Target, a helix-turn-helix transcriptional regulator from Halobacteria (possibly a single domain of it): MNDLTGFQRDLLFVCAGHDHPSGQDIKAHIEEYLGGEVNNGRLYPNLDILVEAGLVEKGTLDQRTNYYELTEEGRRAIRQRWAWERRQHSRASDARSDNTVGSSAD

Starting binder, a 118-residue nanobody (VHH): QVQLVESGGGLVQAGGSLRLSCAASGSTSGIDTVGWYRQAPGKERELVAAIVLSNDHPYYADSVKGRFTISRDNAKNTVYLQMNSLKPEDTAVYYCAADEEDEVSPYWGQGTQVTVSS

Predicted starting complex, target first:
């Protein structure tokens, strides 16, 4: 997770939120989030990086359509990132350290 | 602002080679991906190759795999497209585009003509 760019991290979360999304499904969702167009020349190379990192697997929906789905390692990376983010947002509340992270991450 | 200038286009015989350059200038530190696109008359612009600058990860369209190689020179802020075994079907205007981390709209170069004669 920490060795990903912000865009790669956003793509990983889009993959997490959808069932067997195609590259064009992911494009539509990331464009909605960013509020603008995303070139295929940005989208696909960065998806390939997630696949090579073992966070996403590329499969086949049909002979011409691939899908991208989180691996177990990808799901773990998402959970770890969520836990870290929750700790950052709640650090002013020391009495709550670790209590909410464990119960809300899953 | 980022400015992109393509060069290296020209006329070449089928089976020949050309090397395209995309030189970037201006505020370039935020660029995360550089891609080469091409457009033939009456056709849509299509992705040819791209490189992710964080780790120099290359990507190629199926139509050019094994024939084209994308690379960069960090010291010169320049991305190259080595085009080998050129075919008449590769004839197009070639554009480079740079995508910035904090900007959604890409920057585009002016284009360079590649013509492959049979």
């Amino acid at each position: 997770m920490n060795d990903l760019t912000g865009f790669q991290r956003d793509l990983l979360f889009v993959c997490a939120g959808h069932d067997h999304p195609s590259g064009q499904d992911i494009k539509a969702h990331i464009e909605e989030y960013l509020g603008g167009e995303v070139n295929n020349g940005r989208l696909y190379p960065n998806l390939d990086i997630l696949v090579e990192a073992g966070l996403v697997e590329k499969g086949t929906l049909d002979q011409r359509t691939n899908y991208y789905e989180l691996t177990e390692e990808g799901r773990r990376a998402i959970r770890q990132r969520w836990a870290w983010e929750r700790r950052q947002h709640s650090r002013a509340s020391d009495a709550r350290s670790d209590n909410t992270v464990g119960s809300s991450a899953d | 602002q980022v400015q992109l200038v393509e060069s290296g286009g020209g006329l070449v015989q089928a089976g020949g080679s050309l090397r395209l350059s995309c030189a970037a200038s201006g505020s370039t530190s935020g660029i995360d991906t550089v891609g080469w696109y091409r457009q033939a008359p009456g056709k849509e612009r299509e992705l040819v190759a791209a490189i992710v600058l964080s780790n120099d990860h290359p990507y190629y369209a199926d139509s050019v795999k094994g024939r084209f190689t994308i690379s960069r020179d960090n010291a010169k802020n320049t991305v190259y497209l080595q085009m080998n075994s050129l075919k008449p079907e590769d004839t197009a205007v070639y554009y480079c585009a740079a995508d910035e981390e904090d900007e959604v709209s890409p920057y585009w170069g002016q284009g360079t003509q590649v013509t492959v004669s049979s």

The site centres on a helical stretch of the target that presents N40, G41, R42, Y44, P45, N46, D48, I49 and E52. It also takes in the helical residues F7 and Q8 and the loop residues D3, T5 and N39. Numbering is sequential along each chain and follows no antibody scheme. All structures and binding effects here are computed, and none has been measured.

In the starting model, the nanobody's CDR1 meets target R42 and N46, CDR2 lies along the helix from G41 to E52, and CDR3 reaches R42 and G36. Binder framework residues Y37 and L47 sit against target G41. Each design is made from, and compared with, the best one so far, called the parent.

The first design carries V104S in CDR3, and predicted binding is about the same. The valine rests against target G36, while the smaller, polar serine finds no lasting partner. Binder T33 also loses its hydrogen bond to target N46. Neither contact seems to contribute much, and the starting design stays the parent.

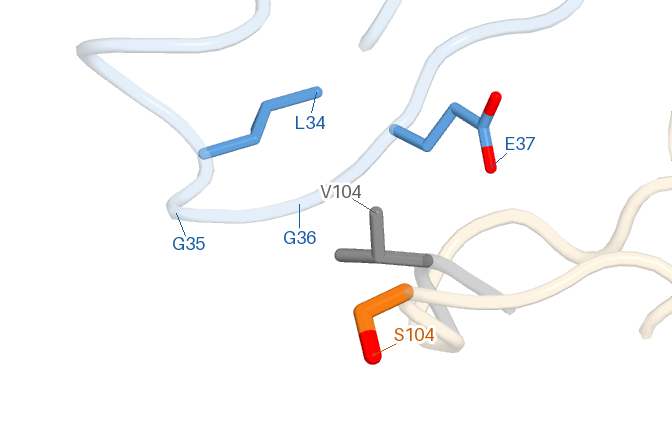
V104S near target L34, G35, G36 and E37, with the old side chain in gray, the new one in orange and target residues in blue. In every panel, a dashed line is a polar contact in that particular model; only those that persist from model to model count as bonds in the text.

Y59V, in CDR2, is predicted to be tolerated, with no real gain. The tyrosine spans target Y44, P45 and D48, whereas the shorter valine reaches only P45. Binder N55 now touches target I49 and binder H57 touches target P45, which may make up for the missing ring. The parent keeps Y59.

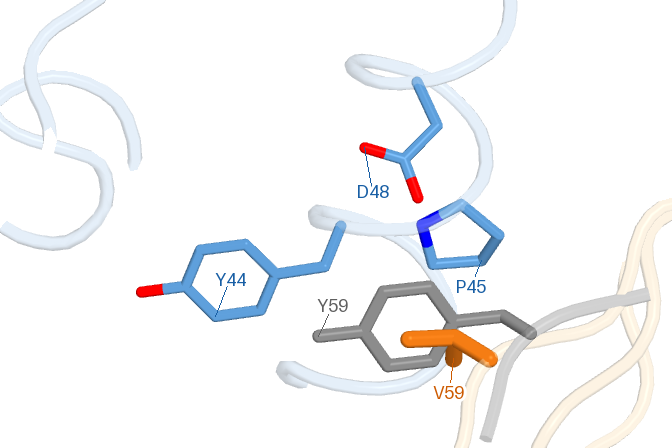
Y59V beside target Y44, P45 and D48.

With T33Q in CDR1, predicted affinity decreases. The threonine lies against target R42 and hydrogen-bonds to N46. The glutamine design has no reliable placement on the target, so its contacts cannot be read. One possibility is that a longer side chain fits poorly this close to the helix.

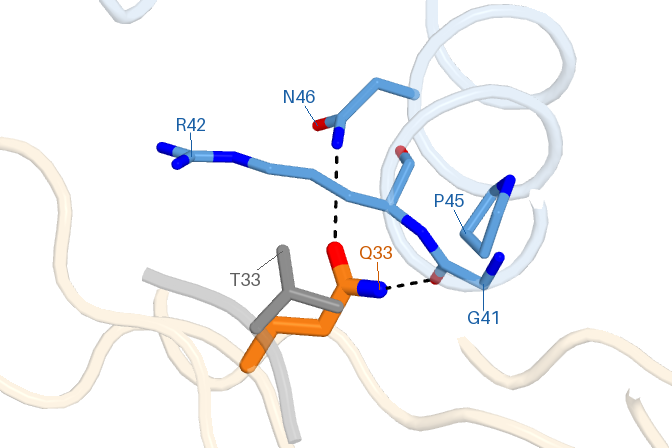
T33Q with target G41, R42, P45 and N46.

V104I, in CDR3, leaves predicted affinity essentially unchanged. Isoleucine touches target G36 just as valine does. Since serine is also tolerated, the position appears to ask little of its side chain, and V104 is retained.

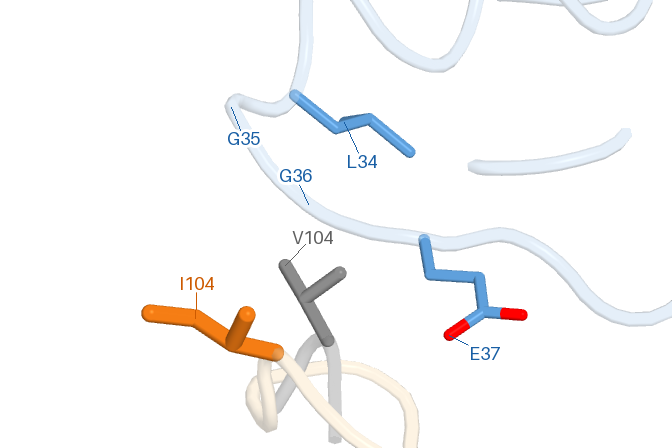
V104I alongside target L34, G35, G36 and E37.

The CDR2 swap A50N is predicted to be severely damaging. The alanine methyl sits against target G41, and with asparagine the modelled complex becomes uncertain. Glycine has no side chain and lets a partner come right up to the backbone, so there is probably little room for a larger, polar group. The parent keeps A50.

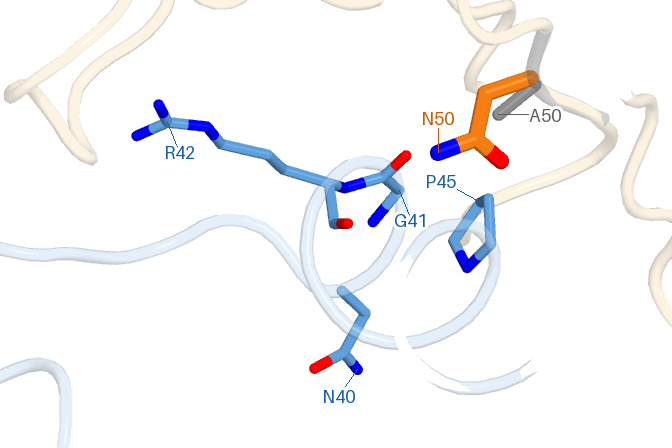
A50N laid onto the parent's pose, with target N40, G41, R42 and P45.

S105P, in CDR3, is predicted to boost binding. The serine has no persistent contact, and the proline only grazes target E37. More happens around it: binder D99 and W108 gain contact with target N39, and binder P106 with target E37, although the hydrogen bond from binder T33 to target N46 goes. Proline restricts the backbone, so it may hold the loop in a shape that brings its neighbours to the target. This design becomes the parent.

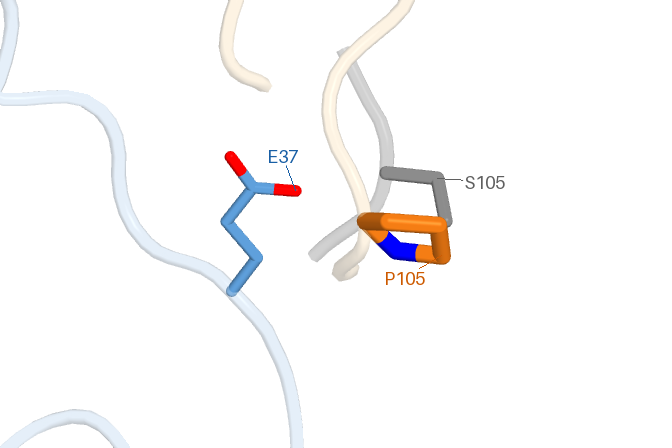
S105P next to target E37.

The next design adds T33W, and predicted binding is far weaker. In the parent, this CDR1 threonine leans on target R42. With tryptophan, no dependable binding arrangement emerges. Glutamine and tryptophan differ greatly in chemistry but are both larger than threonine, which points to limited space at this position.

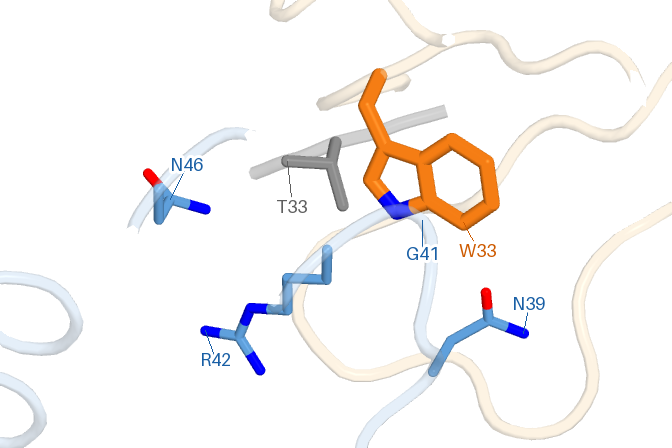
T33W among target N39, G41, R42 and N46.

D99M in CDR3 is expected to hurt badly. The aspartate hydrogen-bonds to target N39 and lies against both N39 and R42. The methionine design cannot be placed with confidence. A short, negative side chain plausibly suits a spot between an amide and an arginine, and methionine offers neither the charge nor a comparable hydrogen-bond acceptor.

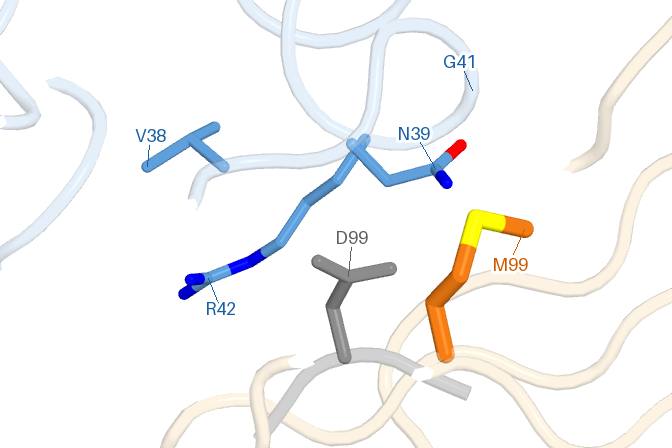
D99M with target V38, N39, G41 and R42.

With E100Y, one position further along CDR3, predicted affinity increases. Both residues hydrogen-bond to target R42 through their backbone, and the new ring makes no target contact of its own. Elsewhere, hydrogen bonds appear from binder D32 to target N46, binder T33 to the target G41 backbone, and binder H57 to target D48. Binder T33, Y37 and V104 lose their packing against target R42, N39 and L34, respectively. The benefit therefore looks indirect, perhaps a change in loop shape that reseats the nanobody. The parent is now S105P/E100Y.

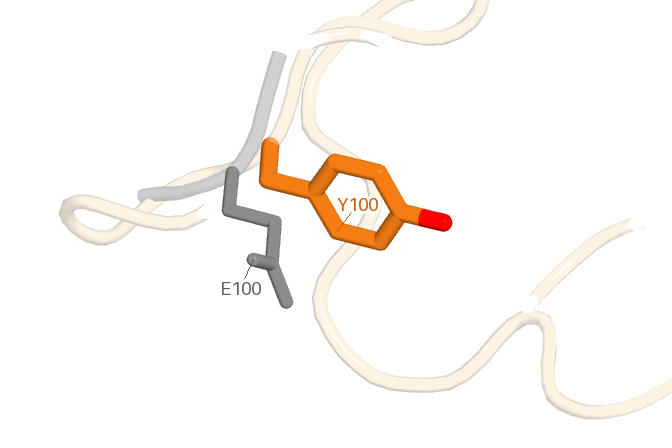
E100Y, with no target residue close enough to be drawn.

D99N is predicted to diminish binding. Asparagine is nearly the same shape as aspartate but is neutral. It stays against target R42 while losing both the hydrogen bond and the packing with N39. Among other shifts, binder Y37 picks up a hydrogen bond to target N39, and binder T33 replaces D32 as the partner of target N46. These apparently do not compensate, suggesting that the carboxylate itself matters.

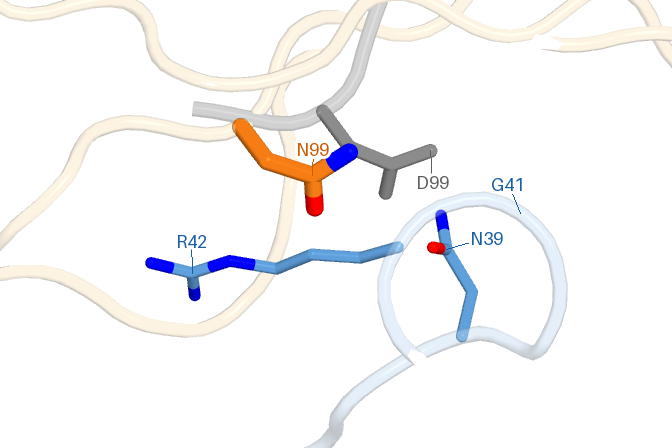
D99N near target N39, G41 and R42.

With D32L in CDR1, predicted affinity decreases sharply. The aspartate lies against target R42, forms a salt bridge with it and hydrogen-bonds to N46. Leucine can make neither polar interaction and holds no stable contact. Binder D99 also lets go of target N39, and new contacts from binder Y37 and the E103 backbone do not rescue the design. The charge pair with target R42 is likely an anchor for the interface.

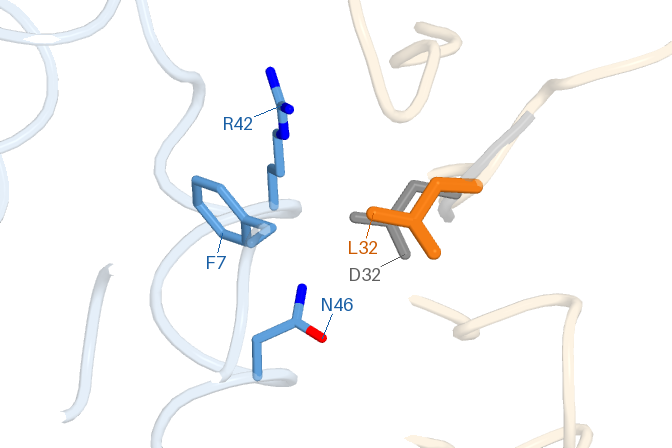
D32L with target F7, R42 and N46.

The same exchange in CDR3, D102L, is predicted to be tolerated, with binding about level. This aspartate only brushes target R42, and the leucine has no regular partner. Binder H57 loses contacts with target D48 and E52, while binder T33, Y37 and D99 gain some around target N39 and R42. An acid at the fringe of the arginine seems dispensable in a way that binder D32 is not. The parent is unchanged.

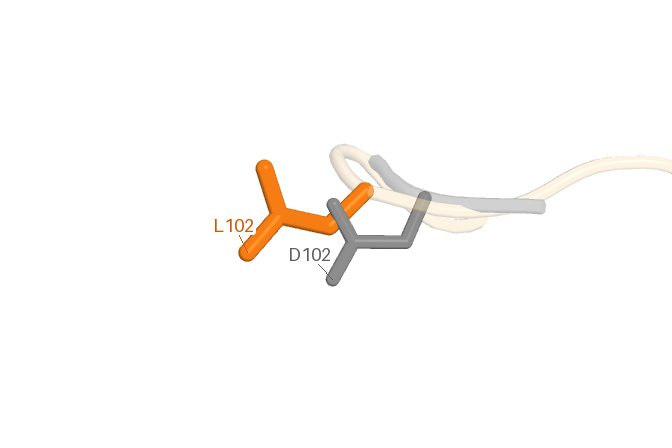
D102L, with no target residue within drawing distance.

For P106Y, also in CDR3, predicted binding is much weaker. The proline makes only glancing contact with target N39, and the tyrosine design yields no trustworthy model of the complex. So slight a contact does not explain so large a loss. The proline may shape the loop together with P105, or the tyrosine may simply be too bulky.

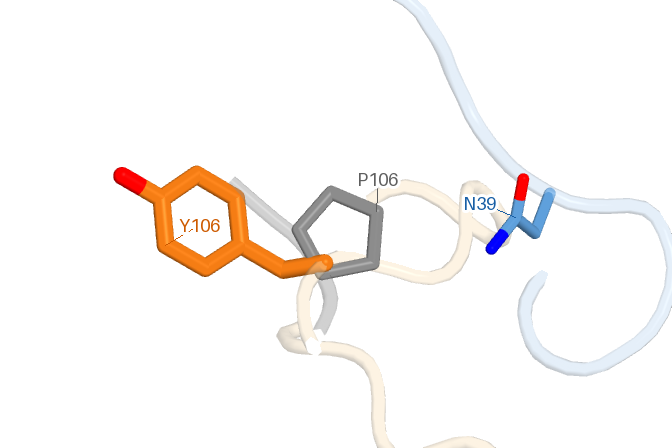
P106Y laid onto the parent's pose, near target N39.

D99Q is predicted to be highly damaging. Like asparagine, glutamine keeps contact with target R42 but gives up the aspartate's hold on N39. Binder T33 loses its bond to the target G41 backbone and binder L47 leaves target N40, although binder A50 and V52 gain contacts along the helix. Methionine, asparagine and glutamine all remove the charge, and the two longer ones fare worst, so both charge and length probably count.

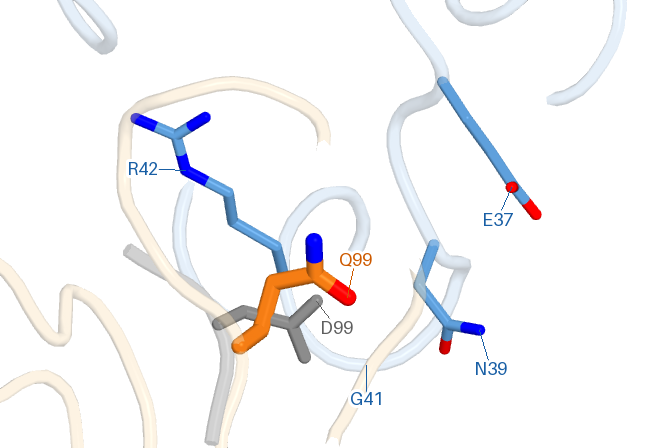
D99Q beside target E37, N39, G41 and R42.

Back in CDR2, Y59M is expected to hurt. Methionine still covers target Y44 and P45 but misses D48, which the tyrosine reaches. The hydrogen bonds from binder D32 to target N46 and from binder T33 to target G41 also disappear. Lost coverage alone is an incomplete explanation, because valine covers even less and is tolerated in the starting design. The position may be more sensitive in the present parent.

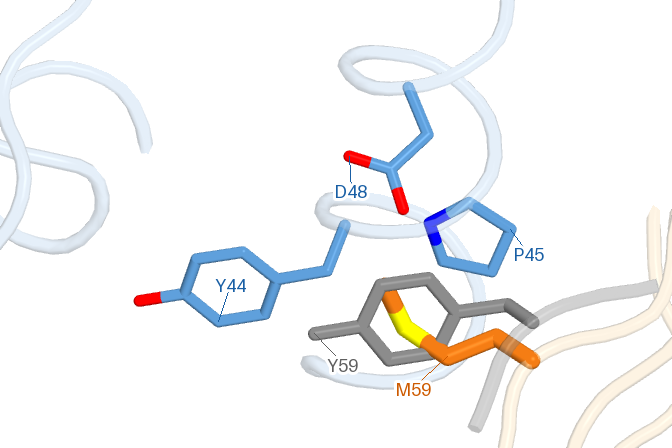
Y59M against target Y44, P45 and D48.

With Y59R, predicted binding is weaker. Arginine keeps the tyrosine's contacts with target Y44, P45 and D48 and adds a salt bridge to D48, but it also brings its positive charge close to target K58. Binder H57 meanwhile loses its hydrogen bond to target D48 and its contact with E52. Repulsion and competition for D48 may together outweigh the new salt bridge. The tyrosine stays.

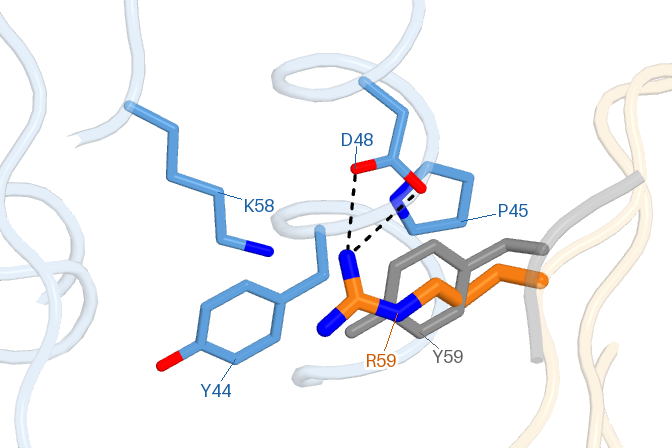
Y59R with target Y44, P45, D48 and K58.

The CDR3 swap Y100Q is predicted to diminish binding. The backbone hydrogen bond to target R42 survives, but the bonds from binder D32 to target N46 and from binder T33 to target G41, both of which arrive with the tyrosine, are lost. Glutamine is uncharged too, so removing the original glutamate's charge is unlikely to be the tyrosine's whole contribution. The ring itself seems useful, though direct contacts do not show how.

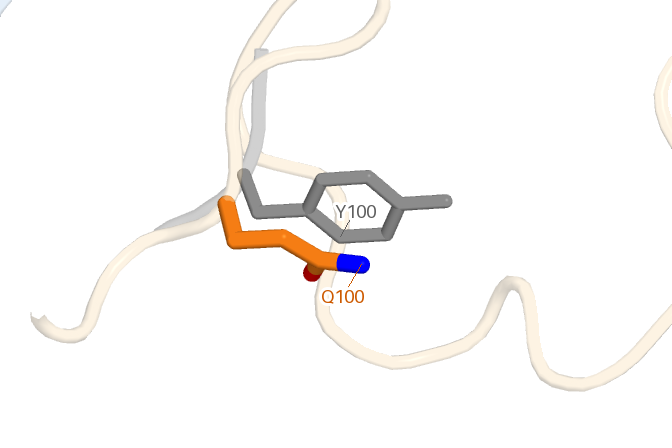
Y100Q, with no target residue near enough to appear.

N55Q, in CDR2, is predicted to be advantageous. The asparagine only just reaches target I49. Glutamine, longer by one methylene, settles against I49 and hydrogen-bonds to target Q8. The extra reach presumably lets the same amide group engage another part of the site, and no contact is lost elsewhere. The swap is kept.

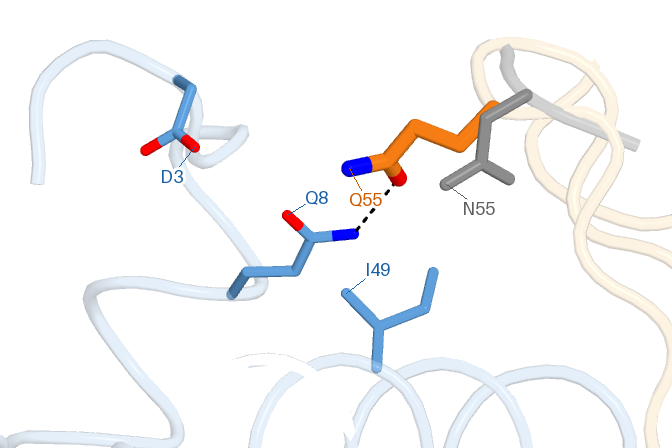
N55Q near target D3, Q8 and I49.

The best design overall is N55Q/E100Y/S105P. Its interface is modelled with confidence, and its predicted binding is far stronger than that of the starting nanobody.

Final sequence: QVQLVESGGGLVQAGGSLRLSCAASGSTSGIDTVGWYRQAPGKERELVAAIVLSQDHPYYADSVKGRFTISRDNAKNTVYLQMNSLKPEDTAVYYCAADYEDEVPPYWGQGTQVTVSS

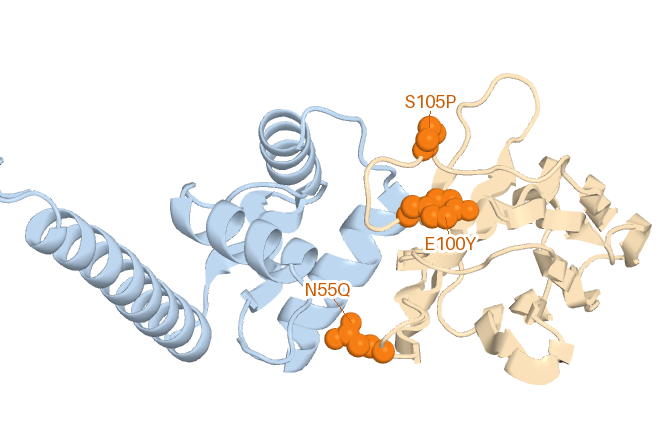
The whole final complex, with the target in pale blue, the binder in pale orange and the side chains that differ from the start as orange spheres.

Against this target, the predictions favor short acidic side chains around R42: binder D32 for the salt bridge and the hydrogen bond to target N46, and binder D99 to span target R42 and N39. The backbone of binder Y100 and E101 adds further hydrogen bonds to the arginine. Near target G41, where binder Y37 and L47 also sit, the predictions favor the small binder residues T33 and A50.

Further along the helix, the favored binder covers target Y44, P45 and I49 with V52 and Y59, hydrogen-bonds to target D48 with H57, and reaches target Q8 with a glutamine at 55. In CDR3, the predictions prefer tyrosine at 100 and prolines at 105 and 106, probably for loop shape, while 102 and 104 accept the swaps tried. They argue against bulk at binder positions 33 and 50, removing the acid at 32 or 99, tyrosine at 106, and methionine or arginine at 59, where a positive charge lands close to target K58.